The surface of nucleoside diphosphate kinase covered by this antibody Fv is built from short stretches of helix and the loops beside them. It mixes charged side chains with prolines and other hydrophobic residues.

The target sequence is: MLEKTLLIIKPDGVKRKLIGEIIKRVENKNLNIIEMKMERVTLAKAEAHYEVHKEKPFYKGLIEFITSGPVVLMVVEGENAIEIIRHLAGETSPTKALPGTIRGDFSLDILENVVHTSDSKENADKEIKNFFK

The starting Fv is: VH: QVQLVQSGAEVKKPGSSVKVSCKASGGTYKNYKDSWVRQAPGQGLEYLGWINLNDGYTKYNEKFKGRVTITADKSTSTAYMELSSLRSEDTAVYYCAREVKIRNGGLFHIEYWGQGTMVTVSS VL: DVVMTQSPLSLPVTLGQPASISCRSSQSLQFDPDDTLLYWFQQRPGQSPRRLIYKVSNRDSGVPDRFSGSGSGTDFTLKISRVEAEDVGVYYCMQRLVSPNTFGQGTKLEIK

Residues are numbered sequentially along each chain, not by an antibody convention. All structures and changes in binding described here are predictions, and none has been measured. Each mutant is made from the running best and ranked against it.

The first substitution, light F31S, replaces a CDR-L1 phenylalanine whose contacts are unknown, since the starting Fv cannot be placed reliably on the target. The mutant ranks worse and is set aside. Its placement is also uncertain, so no contact explains the result.

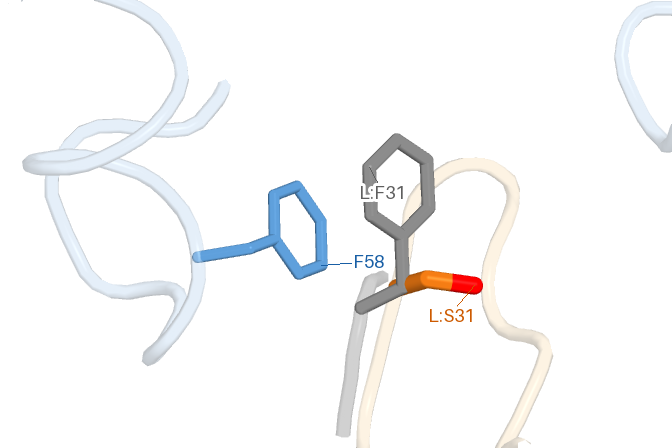
Light F31S is shown near target Phe58, with the old side chain in gray, the new one in orange and the target in blue. Throughout, dashed lines are the polar contacts of just the one model drawn; some don't hold up in repeat predictions, and the text doesn't count them.

Heavy D34F exchanges a CDR-H1 aspartate, likewise without assignable contacts, for an aromatic ring. It ranks better and becomes the running best. The complex now has a defined pose, although Phe34 makes no consistent contact with the target. The benefit may be indirect, perhaps through firmer packing beneath the binding loops.

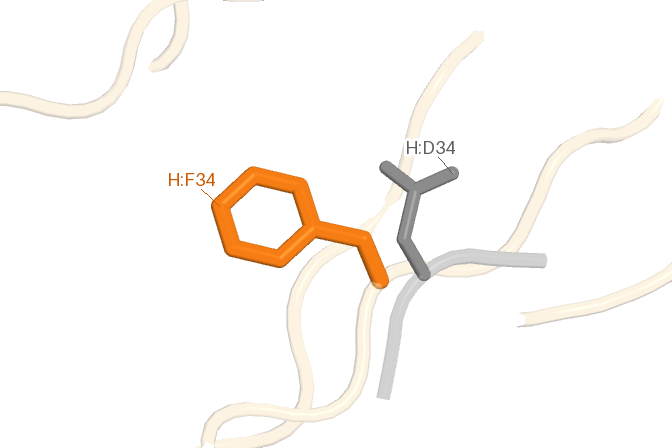
Heavy D34F is shown with no target residue close enough to draw.

In CDR-H2, heavy Y57A truncates a tyrosine that rests against target Asp12, Lys15 and Arg16 and hydrogen-bonds to Glu112. The change is computed to be strongly unfavorable. The mutant has no dependable pose, which suggests that the broad ring and its hydroxyl anchor the Fv across helix and loop.

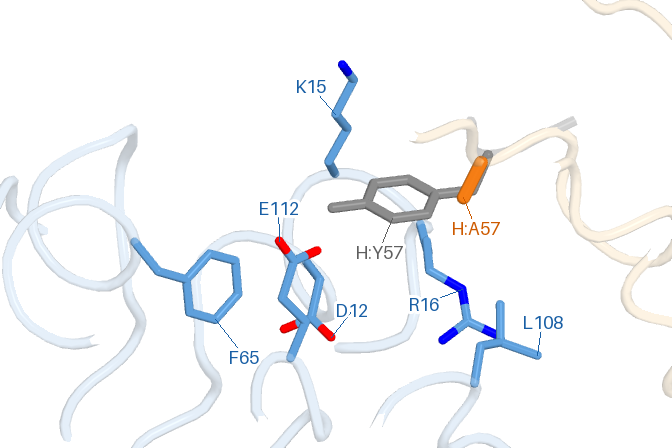
Heavy Y57A is overlaid on the earlier pose among target Asp12, Lys15, Arg16, Phe65, Leu108 and Glu112.

Heavy G105Q adds a polar side chain at a CDR-H3 position with no regular target partner. The ranking is essentially unchanged, and glycine stays. The glutamine finds no partner either.

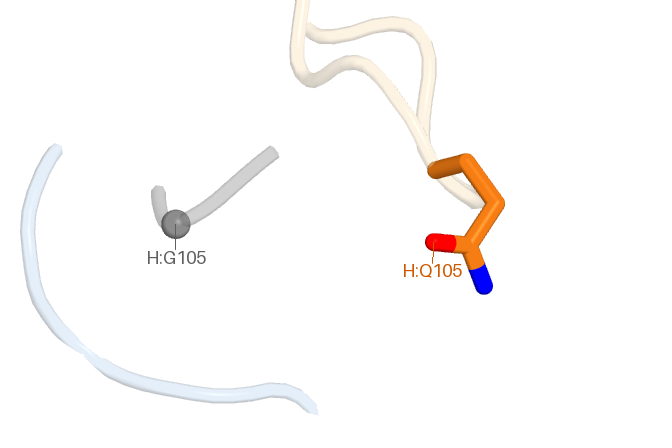
Heavy G105Q appears without nearby target residues.

In the same loop, heavy F108Y adds a hydroxyl to a ring that has no persistent contact with the target in this design. The two are about level by the score, and phenylalanine is retained. The tyrosine also fails to engage the target.

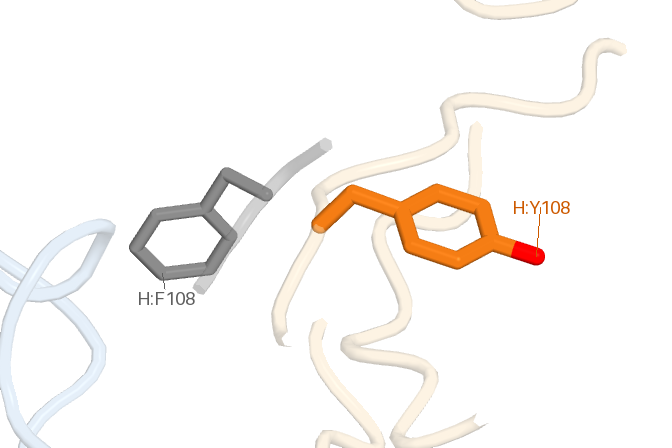
Heavy F108Y is drawn with no target residue in range.

Heavy K33G removes the side chain of a CDR-H1 lysine that hydrogen-bonds to the backbone of target Leu108. This mutant ranks far worse and can no longer be positioned with confidence. Both the lost bond and the flexibility of glycine may contribute.

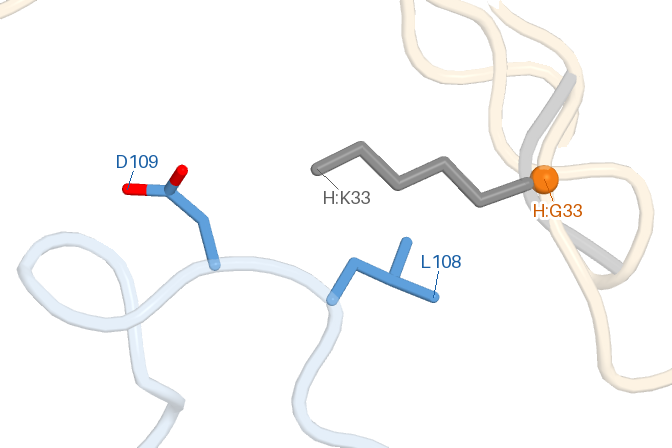
Heavy K33G is overlaid on the earlier pose beside target Leu108 and Asp109.

Light S28Q lengthens a CDR-L1 serine that only grazes target Pro57. The substitution is computed to be neutral and is not kept. The glutamine lies against Pro57, and heavy Leu107 gains contact with target Lys96, but this extra packing apparently adds little.

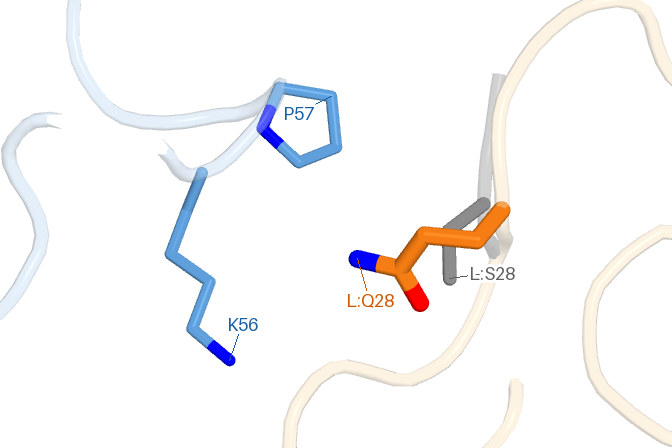
Light S28Q is shown with target Lys56 and Pro57.

Heavy N52H places an imidazole where a CDR-H2 asparagine meets target Leu108. The mutant is far superior by the score and is carried forward. Histidine keeps that contact, while heavy Leu107 gains packing against target Ile110. Light Phe31, Asp35 and Lys55 lose their respective contacts with target Thr92, Lys96 and Ser93. The ring may fit the leucine better than an amide does, though the contacts alone do not explain so large a gain.

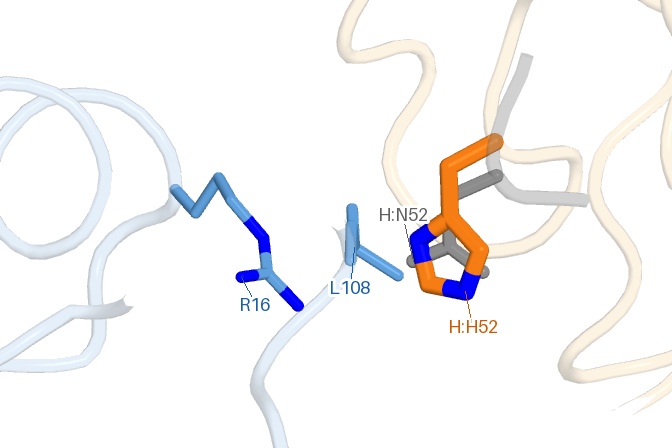
Heavy N52H is shown with target Arg16 and Leu108.

Heavy R103T shortens and neutralizes a CDR-H3 arginine that has no stable hold on the target. It ranks about the same, leaving the running best in place. The threonine merely brushes target Thr95, so neither side chain seems to contribute much.

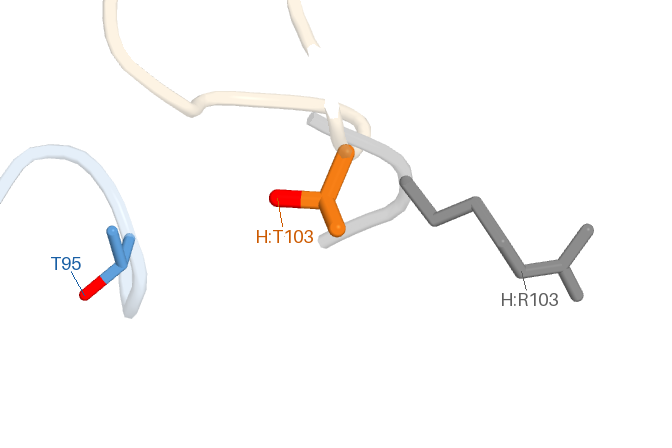
Heavy R103T is drawn beside target Thr95.

Heavy K33F puts an aromatic ring in place of the lysine bonded to the backbone of target Leu108. It is computed to be highly unfavorable. The ring settles against target Phe106, Ser107 and Leu108 in a shifted pose, where heavy Asn31 and His52 hydrogen-bond to target Asp105. Meanwhile heavy His52, Asp55 and Tyr57 lose their packing against target Leu108, Arg16 and Asp12, respectively. Together with the glycine mutant, this suggests that the lysine's polar contact keeps the Fv in register and that bulk cannot replace it.

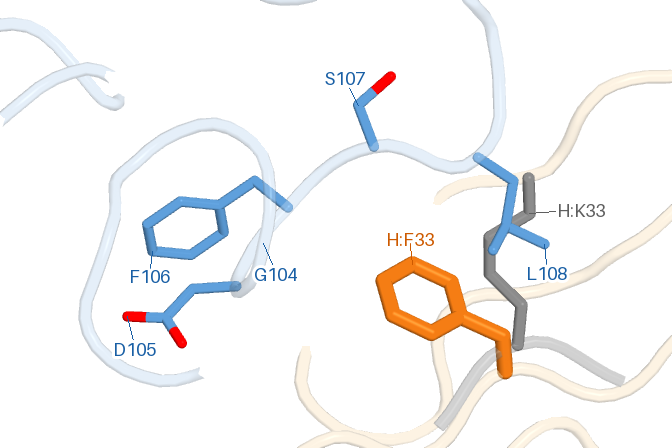
Heavy K33F is shown along target Gly104, Asp105, Phe106, Ser107 and Leu108.

Heavy H52A reduces the histidine lying against target Leu108 to a methyl group. The result is inferior by the score. Alanine still touches Leu108, as asparagine does, so the advantage of histidine probably lies in how its ring fills the site.

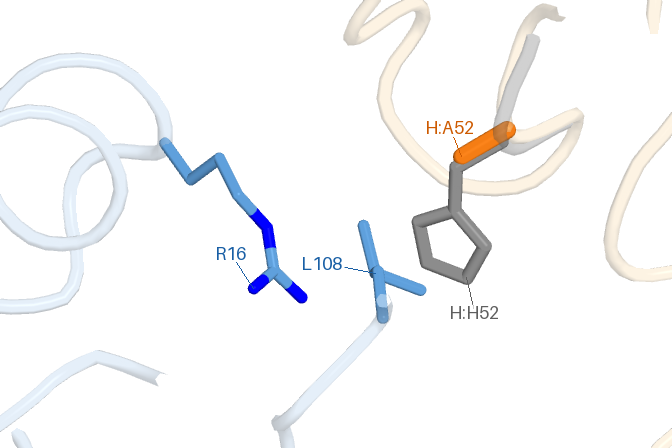
Heavy H52A appears next to target Arg16 and Leu108.

In CDR-L3, light N101R replaces an asparagine that makes no sustained target contact. The mutant ranks better and takes over as the running best. The arginine forms a salt bridge with target Asp109, which also gains a salt bridge from heavy Lys33 and a hydrogen bond from heavy Trp50. Packing against target Glu112 passes from heavy Lys59 to Trp50. The long cationic side chain plausibly reaches a carboxylate that asparagine cannot, letting both chains converge on it.

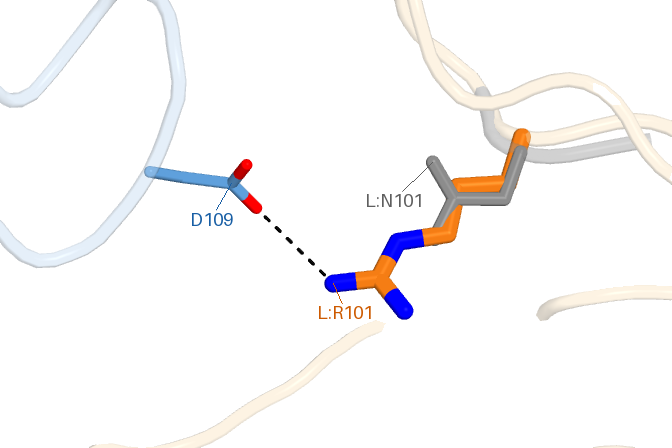
Light N101R is shown with target Asp109.

Heavy D55Q substitutes a neutral amide for the CDR-H2 aspartate that lies against target Arg16 and forms a salt bridge with it. This ranks far worse. The glutamine only skims Arg16, and new packing of heavy Trp50 against target Asp109 does not compensate. Loss of the charge pair is the likely cause.

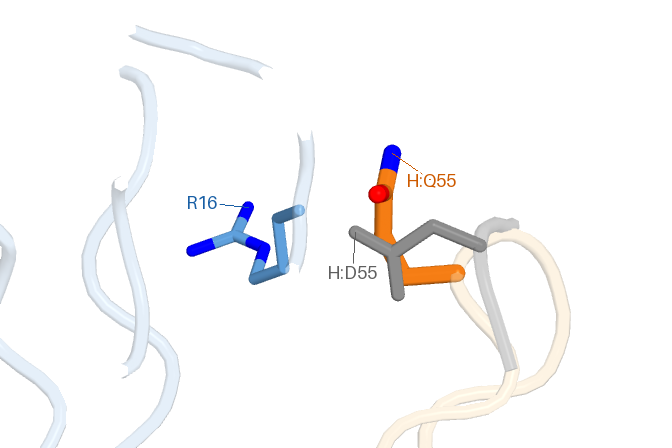
Heavy D55Q is drawn beside target Arg16.

Light L97I changes the branching of a CDR-L3 leucine in contact with target Phe58. The ranking hardly moves, and leucine remains. Isoleucine touches both Pro57 and Phe58 of the target, and light Phe31 also reaches Phe58. Either aliphatic shape appears adequate for this patch.

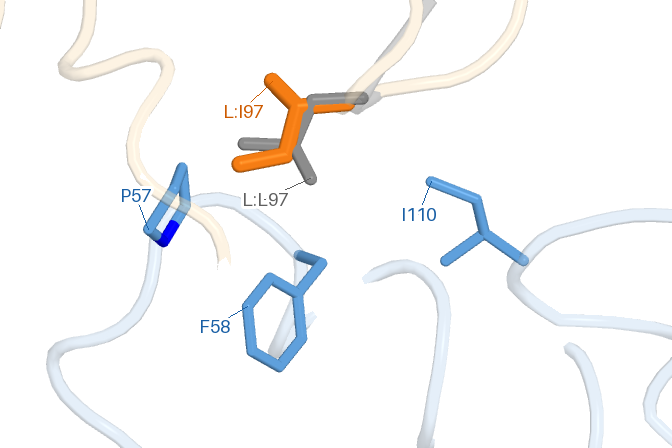
Light L97I is shown with target Pro57, Phe58 and Ile110.

The best design overall combines heavy D34F, heavy N52H and light N101R. It ranks far better than the start, and its interface is predicted with confidence.

Its sequence is: VH: QVQLVQSGAEVKKPGSSVKVSCKASGGTYKNYKFSWVRQAPGQGLEYLGWIHLNDGYTKYNEKFKGRVTITADKSTSTAYMELSSLRSEDTAVYYCAREVKIRNGGLFHIEYWGQGTMVTVSS VL: DVVMTQSPLSLPVTLGQPASISCRSSQSLQFDPDDTLLYWFQQRPGQSPRRLIYKVSNRDSGVPDRFSGSGSGTDFTLKISRVEAEDVGVYYCMQRLVSPRTFGQGTKLEIK

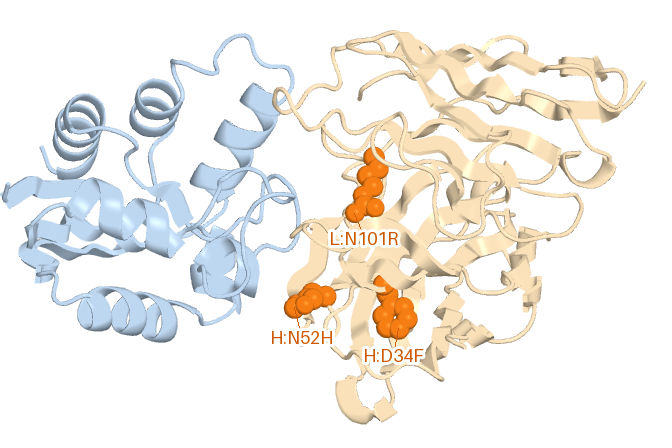
The final complex is shown with the target in pale blue, the binder in pale orange and side chains that differ from the start as orange spheres.

Against this target, the predictions favor an interface anchored by CDR-H1 and CDR-H2: lysine at heavy 33 for the target Leu108 backbone and Asp109, histidine at heavy 52 against Leu108, aspartate at heavy 55 opposite Arg16, and tyrosine at heavy 57 across Asp12, Lys15 and Arg16. They also favor arginine at light 101 as a further partner for target Asp109, and phenylalanine over aspartate at heavy 34, probably as structural support. Phenylalanine is preferred to serine at light 31, where it rests against target Ser93, Pro94 and Ile110 in the final model, while leucine or isoleucine at light 97 suits target Phe58. The changes to avoid are stripping the rings from heavy 52, heavy 57 or light 31, and removing the charged side chains at heavy 33 or 55. Added packing around target Pro57 and the substitutions tried in CDR-H3 bring no clear gain in predicted binding.